# Substitutions in a nanobody against a Thermococcus DUF4258 protein

Let us begin with the surface that the nanobody covered in the models. The target was a DUF4258 domain-containing protein from Thermococcus, and the site took in one side of a short helix, a little beta strand and the neighbouring loops, with charged, polar and hydrophobic side chains close together.

The target's sequence: MDFTKFVAMLRSKSISDVTVTPHCGYRLQVRGIPKGLVKELLYNPQGLRGVIQQAPEGRFKLYYAYTEDKDLIIIVDARHVKSKLKLTVVTVFPQPSKRRTKVKEYGGEE

The starting nanobody: QVQLVESGGGMVQPGGSLRLSCAASGFTFSNYFMAWVRRAPGKGPEWVSTISPRGYVTYYADSVKGRFTISRDNAKNTLYLQMNSLKPEDTALYYCARTNIRLPYPGLGSLDYWGQGTQVTVSS

The two are predicted to dock like this:
């Protein structure tokens, strides 16, 4: 999947579906991270801080603002279906924002 | 010009209910986390509740959990706070506030625009 096209589609809110895997859903519950927050951030990406493509077939690491000193990392498998994205959430975890180095900023703020 | 205009405050007896409204304009309301904050007489601001842009997530201060319900109608650009089982301790000036979208969790430091407030008075 094309990186530039993915970022453009994410920022234009061209997402048809977001699915969280059962394994990821369980880990969110254990960590006290609401599954609804993950969906909110994906559907409304104004807090998006950075994007790294991890695999050419469509795996992306997304950096979202979470707390004053932490990002929420969301890793998704993306598929392009009928001019829209179908996202499968594979991994979610918090990370100190100072560990975000060499990541290009892609804010969604209006 | 961002505008947040609160209404629905008033006097009520303990155990009563009120519904506050906040009319938003001058920004894309449906993109923002929105919050209610209150200021009791002689005290600093206290965060009350926050709601996510699509309403998928709501947060409440422990002092109001189970009694207050935050909601929003994005088609009407309006934020609401349903307050039930009101106590004298709930007496305050209540503000509608827009959150800094970079901090999706509740906190006073994440609020970048405030209304003028609506007074809620709970007394016998």
């Amino acid at each position: 999947m094309d990186f530039t096209k993915f970022v453009a589609m994410l920022r234009s809110k061209s997402i048809s579906d977001v699915t969280v895997t059962p394994h990821c859903g369980y880990r969110l519950q254990v960590r006290g991270i609401p599954k609804g927050l993950v969906k909110e951030l994906l559907y409304n990406p104004q807090g998006l801080r950075g994007v790294i493509q991890q695999a050419p077939e469509g795996r992306f690491k997304l950096y979202y603002a979470y707390t004053e000193d932490k990002d929420l990392i969301i890793i998704v498998d993306a598929r392009h279906v009928k001019s829209k994205l179908k996202l499968t959430v594979v991994t979610v975890f918090p990370q100190p924002s100072k560990r975000r180095t060499k990541v290009k900023e892609y804010g969604g703020e209006e | 010009q961002v505008q947040l205009v609160e209404s629905g405050g008033g006097m009520v007896q303990p155990g009563g209910s009120l519904r506050l409204s906040c009319a938003a304009s001058g920004f894309t309301f449906s993109n923002y986390f929105m919050a209610w904050v209150r200021r009791a007489p002689g005290k600093g601001p206290e965060w009350v509740s926050t709601i996510s842009p699509r309403g998928y997530v709501t947060y409440y201060a422990d002092s109001v959990k189970g009694r207050f319900t935050i909601s929003r109608d994005n088609a009407k650009n309006t934020l609401y706070l349903q307050m039930n089982s009101l106590k004298p301790e709930d007496t305050a000036l209540y503000y509608c506030a827009r959150t800094n979208i970079r901090l999706p969790y509740p906190g006073l430091g994440s609020l970048d625009y405030w209304g003028q407030g609506t007074q809620v008075t709970v007394s016998s």

Numbering runs sequentially along each chain rather than by an antibody convention. Every structure and outcome here came from a computer prediction, and none was measured. Each round altered the best design so far, which I will call the parent sequence.

## Round 1: Y105W

The first substitution enlarged Y105, in the binder's CDR3, to tryptophan. The starting nanobody had no reliable placement on the target, so I cannot say what the tyrosine touched. The variant was predicted to bind more weakly. Its placement was also uncertain, leaving no contacts to explain why.

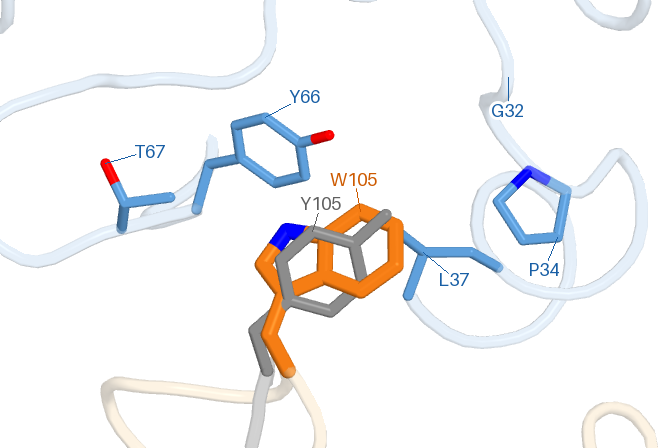
Y105W beside target P34, L37, Y66 and T67, with the old side chain in gray, the new one in orange and the target's residues in blue. Dashes in these pictures mark polar contacts in a single prediction; the text goes by what most predictions agree on, which may be fewer bonds.

## Round 2: S52V

In CDR2, S52, whose partners were likewise unknown, became the branched, nonpolar valine. Predicted binding weakened, and serine stayed. The position may have had little room for bulk, although no dependable structure showed this.

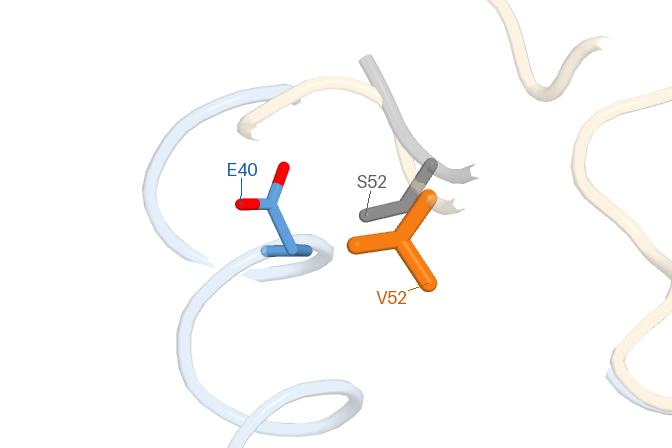
S52V with target E40.

## Round 3: N31Q and V57N

This round lengthened N31 in CDR1 to glutamine and turned V57 in CDR2 into polar asparagine. Neither original residue had established contacts. The pair was predicted to bind more weakly, and with the complex still ill-defined, the loss could not be traced to either substitution.

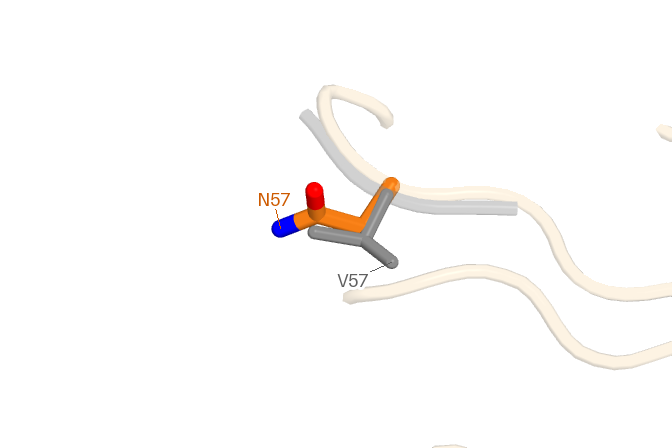
V57N, with the old binder laid onto the new pose and no target residue near enough to draw.

## Round 4: P53T

Next, P53 in CDR2, also without known partners, gave way to threonine. The prediction was for weaker binding. Proline restricts the backbone, so its removal perhaps loosened the loop, but there was no trustworthy interface to check.

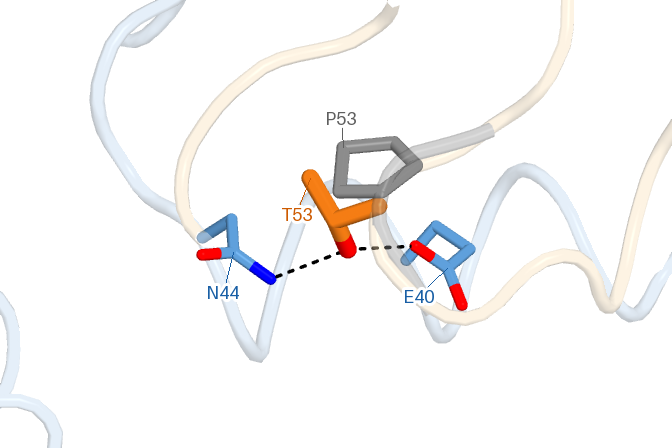
P53T with target E40 and N44.

## Round 5: V57Y

The binder's V57, its surroundings still undetermined, was exchanged for a much larger tyrosine. This variant was expected to bind more weakly than the parent sequence. It found no definite seat on the target, so the cause remained open.

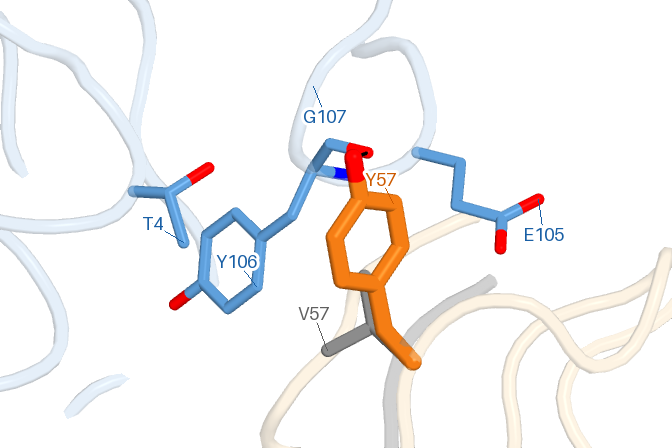
V57Y near target T4, E105, Y106 and G107, with the old binder laid onto the new pose.

## Round 6: R54T

At R54 in CDR2, a long, positive side chain with no assignable contacts became a short, neutral threonine. Binding was computed to be weaker. Either length or charge could have mattered, and the uncertain model could not distinguish them.

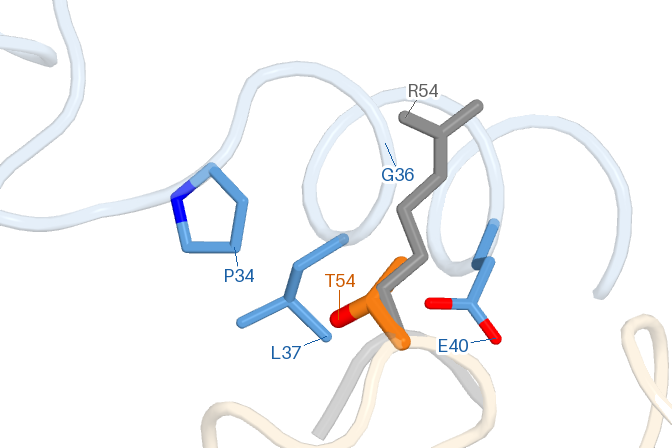
R54T near target P34, G36, L37 and E40, with the old binder laid onto the new pose.

## Round 7: R54Y and V57Y

Here tyrosines replaced both R54 and V57 in the still unplaced CDR2. The double variant was predicted to bind more weakly, so the starting design remained the parent sequence. No reliable contacts emerged, and we can say only that R54Y did not rescue V57Y.

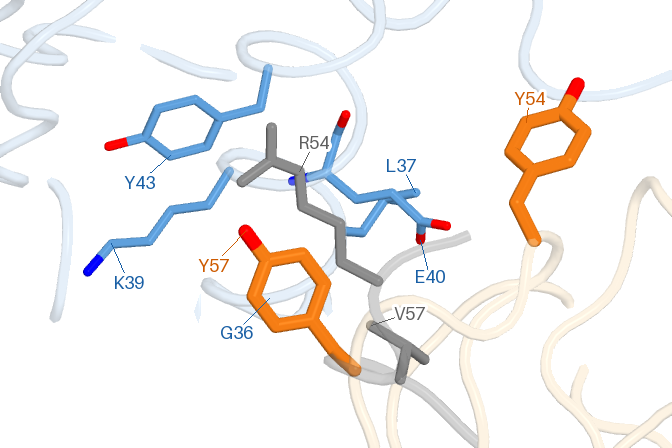
R54Y and V57Y with target G36, L37, K39, E40 and Y43.

## Round 8: Y56L

Y56, another CDR2 residue without defined partners, became leucine, trading an aromatic ring for a smaller aliphatic side chain. This design was predicted to bind more tightly and became the parent sequence.

Now we had a credible complex. L56 lay against G36 and E40 of the target helix, and its backbone hydrogen-bonded to E40. A glycine leaves a shallow hollow on a helix, and leucine plausibly settled into it more easily than tyrosine did in this version of the binder.

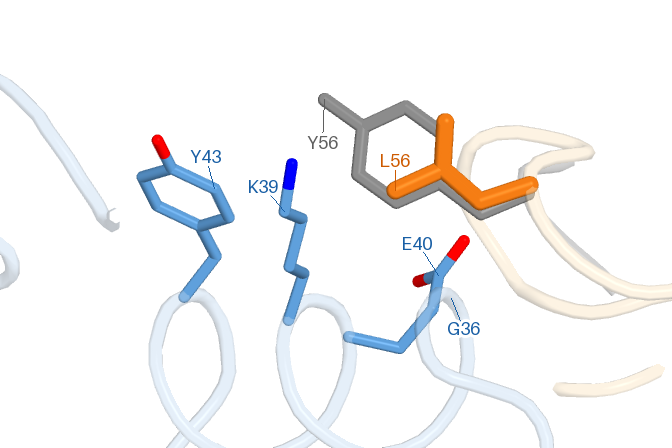
Y56L with target G36, K39, E40 and Y43.

## Round 9: L56D

That leucine, resting on target G36 and E40, was then changed to aspartate. The variant was predicted to bind far more weakly and was dropped. Its position on the target became uncertain. Aspartate probably cost both ways, removing nonpolar surface and bringing a negative charge toward the target's E40.

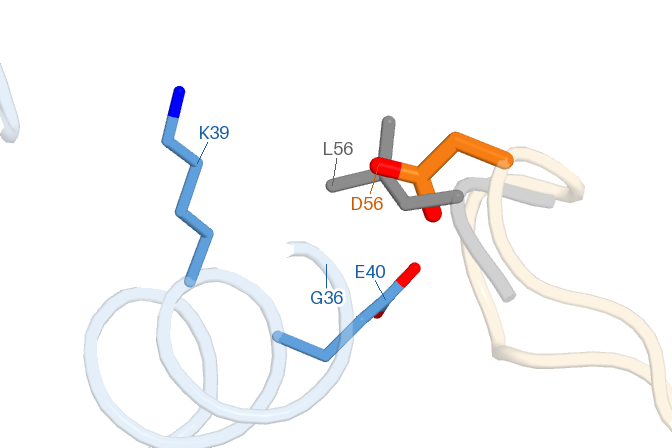
L56D near target G36, K39 and E40, with the variant laid onto the earlier design's pose.

## Round 10: R102W

In CDR3, R102 leaned against the target's R49, positive charge beside positive charge, and this round replaced it with tryptophan. Predicted binding was weaker, so arginine stayed.

W102 touched target R49, A65 and E110 and hydrogen-bonded to E110, contacts that did not explain the loss. Removing an apparent repulsion and adding partners did not guarantee a better prediction.

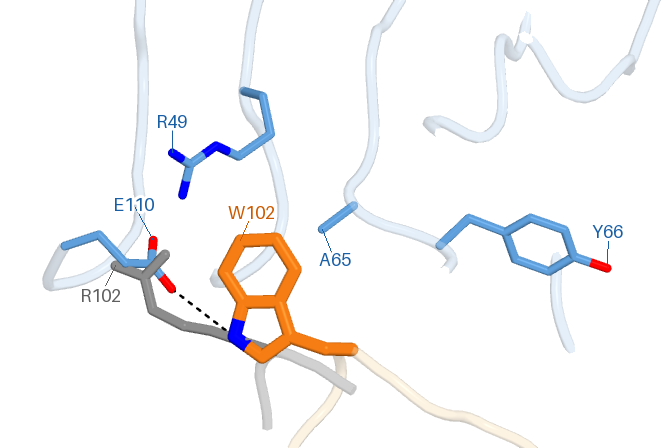
R102W with target R49, A65, Y66 and E110, the old binder laid onto the new pose.

## Round 11: L103N

The next CDR3 residue, L103, sat against the target's E68 and was changed to asparagine. The result was predicted to bind more tightly, and N103 was carried forward.

N103 hydrogen-bonded to target R49. The binder's R102 exchanged its packing against R49 for a backbone hydrogen bond to it, while N31 in CDR1 gained a hydrogen bond to target K13 and a backbone one to target Q46. A small amide likely suited these charged surroundings better than leucine.

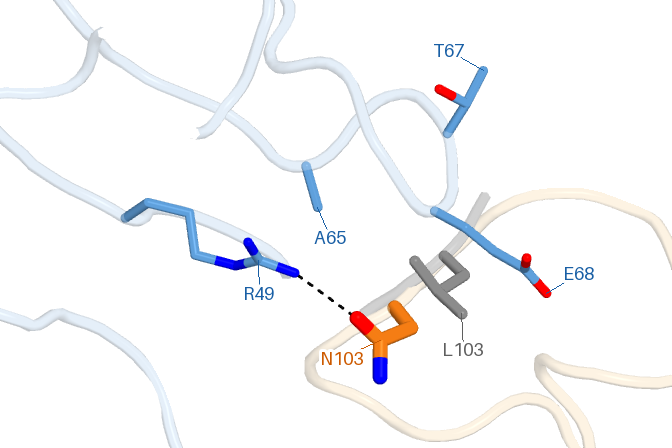
L103N with target R49, A65, T67 and E68.

## Round 12: S52G

Back in CDR2, S52 touched the target's E40 and hydrogen-bonded to it. Substituting glycine removed the side chain altogether. The model predicted tighter binding, and G52 joined the parent sequence.

Glycine only grazed E40, but the binder's P53 now packed against that glutamate, and L56 reached target K39 and Y43. Some contacts disappeared: the packing of binder R54 on E40, and the hydrogen bonds from binder N31 to target Q46 and from binder N103 to target R49. My inference is that less bulk let CDR2 sit closer to the helix, which also fits the outcome with valine.

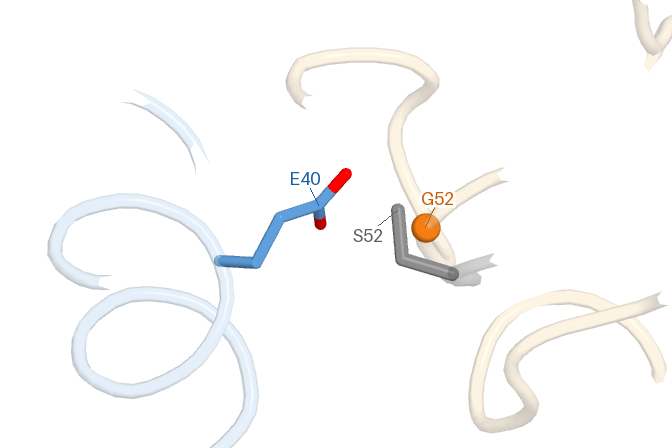
S52G with target E40.

## Round 13: R54H and L56N

The binder's R54 lay against target Y43, L56 covered target G36, K39, E40 and Y43, and both made backbone hydrogen bonds to E40. They became histidine and asparagine, respectively. This pair was predicted to bind far more weakly and was discarded.

No convincing complex remained. Given the aspartate result, I would suspect the polar residue at 56, but neither substitution was tested alone.

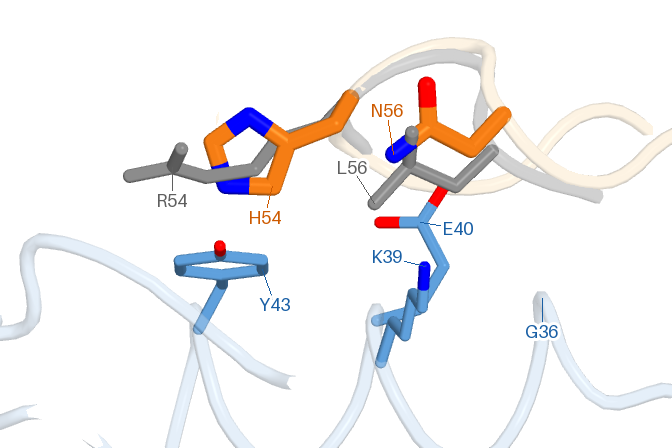
R54H and L56N near target G36, K39, E40 and Y43, with the variant laid onto the earlier design's pose.

## Round 14: L56I

From the same seat on target G36, K39, E40 and Y43, the binder's L56 was switched to its isomer, isoleucine. Computed binding was far weaker, and leucine stayed.

The nanobody again lost its defined placement, so hydrophobicity alone was not enough. Isoleucine branches right beside the backbone, which may have crowded the helix or distorted the turn that bonded to the target's E40.

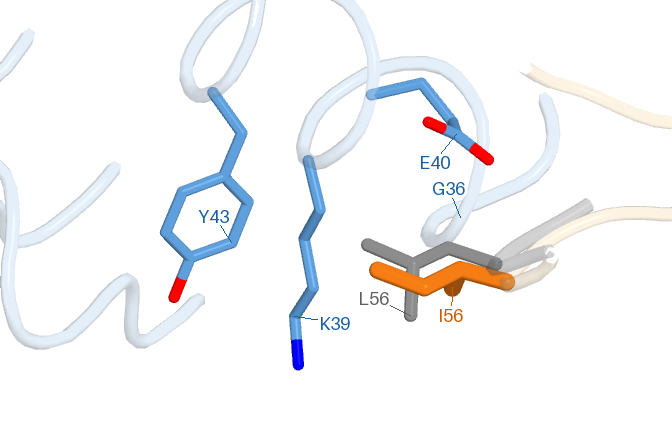
L56I near target G36, K39, E40 and Y43, with the variant laid onto the earlier design's pose.

## Round 15: P104L

P104 in CDR3, which only brushed target L37, L41, A65 and Y66, became leucine. The variant was predicted to bind about as tightly as the parent sequence, which was kept.

Unlike proline, leucine has a backbone NH, and L104 formed a main-chain hydrogen bond with the backbone of target Y66. However, the binder's Y105 stopped packing against Y66, so gain and loss may have cancelled.

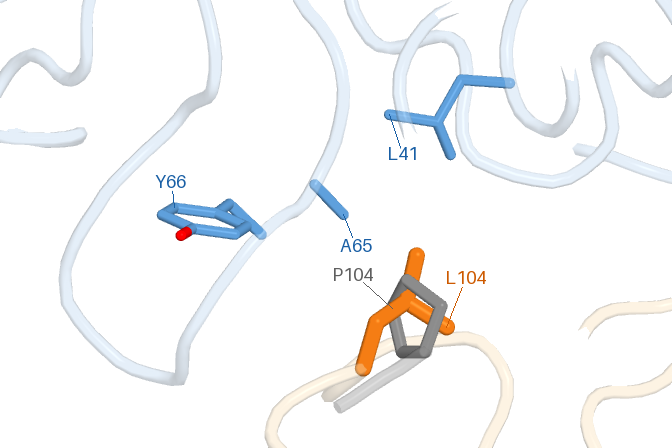
P104L with target L41, A65 and Y66.

## Round 16: Y32F and Y105F

Y32 in CDR1 touched and hydrogen-bonded to target E110, while Y105 in CDR3 rested on target Y66 and T67. Both became phenylalanine, losing their hydroxyls. Predicted binding was essentially unchanged, and neither substitution was adopted.

F105 kept the same partners, whereas F32 left E110 and just skimmed target N44. Neither hydroxyl seemed essential, though opposing effects could have been hidden in the pair.

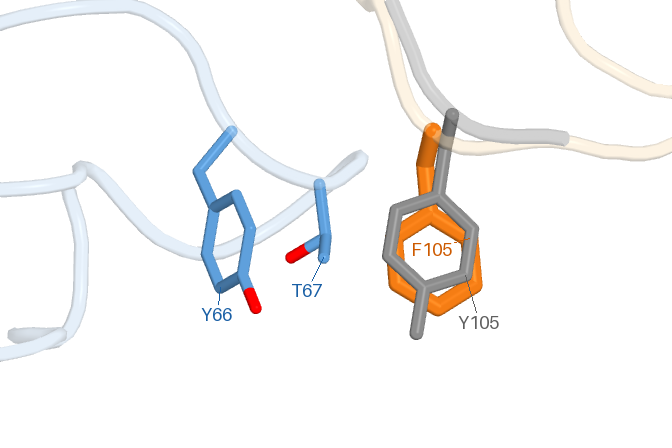
Y105F with target Y66 and T67.

## Round 17: L56Y

The binder's L56, still against target G36, K39, E40 and Y43, was returned to tyrosine. This design was predicted to bind about equally well, and the parent sequence retained leucine.

Y56 made the same contacts, including the backbone hydrogen bond to E40, and the neighbouring V57 gained packing and a backbone hydrogen bond with that glutamate. Recall that leucine had outranked tyrosine in round 8. Since then, L103N and S52G had arrived, and perhaps the nearby glycine let the loop accommodate a ring.

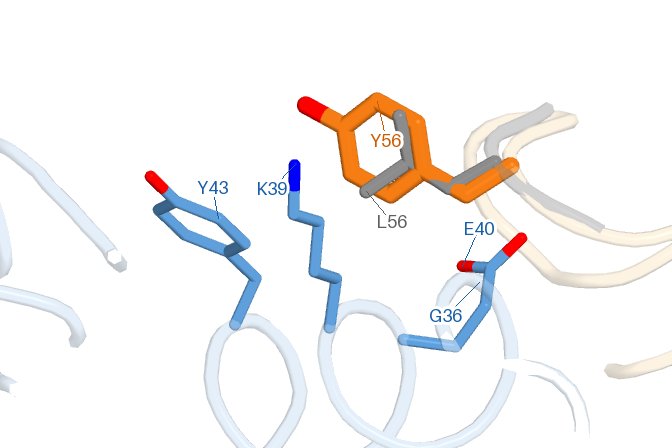
L56Y with target G36, K39, E40 and Y43.

## Round 18: Y32N and P104I

The binder's Y32, hydrogen-bonded to target E110, became asparagine, and its P104, in light contact with target L37, L41, A65 and Y66, became isoleucine. The combination was predicted to bind more tightly, and both were kept.

N32 had no persistent target partner. I104 packed against target Y66, and the backbones of both I104 and Y105 hydrogen-bonded with that residue's backbone. Binder N103 gained contact with target T67 and binder V57 with target E40, while binder I101 left target Q46. Closer main-chain pairing is a plausible explanation, but neither substitution was isolated, so the credit belongs to the pair.

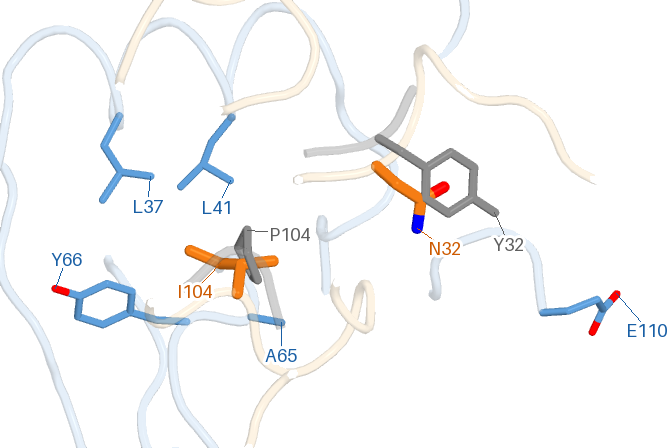
Y32N and P104I with target L37, L41, A65, Y66 and E110.

## Y32N, S52G, Y56L, L103N and P104I together

That last design was the best of the series. It had a confidently modelled interface and was predicted to bind far more tightly than the start.

Its sequence: QVQLVESGGGMVQPGGSLRLSCAASGFTFSNNFMAWVRRAPGKGPEWVSTIGPRGLVTYYADSVKGRFTISRDNAKNTLYLQMNSLKPEDTALYYCARTNIRNIYPGLGSLDYWGQGTQVTVSS

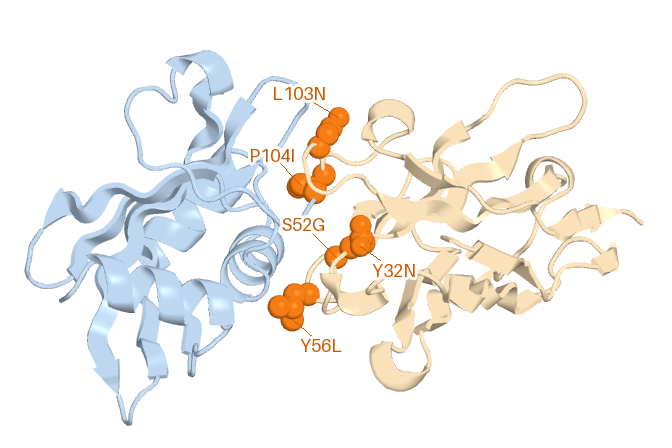
The final complex, with the target in pale blue, the binder in pale orange and the side chains that differ from the start as orange spheres.

So what did this target want from a binder? First, the predictions favored a CDR2 fitted closely to the helix. The backbones of binder R54, G55 and L56 hydrogen-bonded to target E40. Around them, P53 lay on target E40 and N44, R54 on target Y43, V57 on target P34, G36, L37 and E40, and Y59 on target P34. Glycine did best at binder position 52. Position 56 favored leucine, with tyrosine its equal in a later background.

Second, they favored a CDR3 running along the backbone of target Y66. The best design had isoleucine at 104, an aromatic ring at 105 against target Y66 and T67, and a small polar asparagine at 103, which ended up hydrogen-bonded to target E68. From CDR1, F33 covered target L37 and N31 engaged target K13, N44 and Q46, while tyrosine at 32 appeared dispensable.

Above all, the predictions argued against aspartate or beta-branched isoleucine at binder position 56, and against R54H combined with L56N. They also disfavored tryptophan at 102, even though the arginine it replaced sat beside a like charge. With less structural support, they went against valine at 52, threonine at 53 or 54, tyrosine at 57 and tryptophan at 105. Overall, they favored side chains that appeared to let the binder's backbone reach the target's E40 and Y66.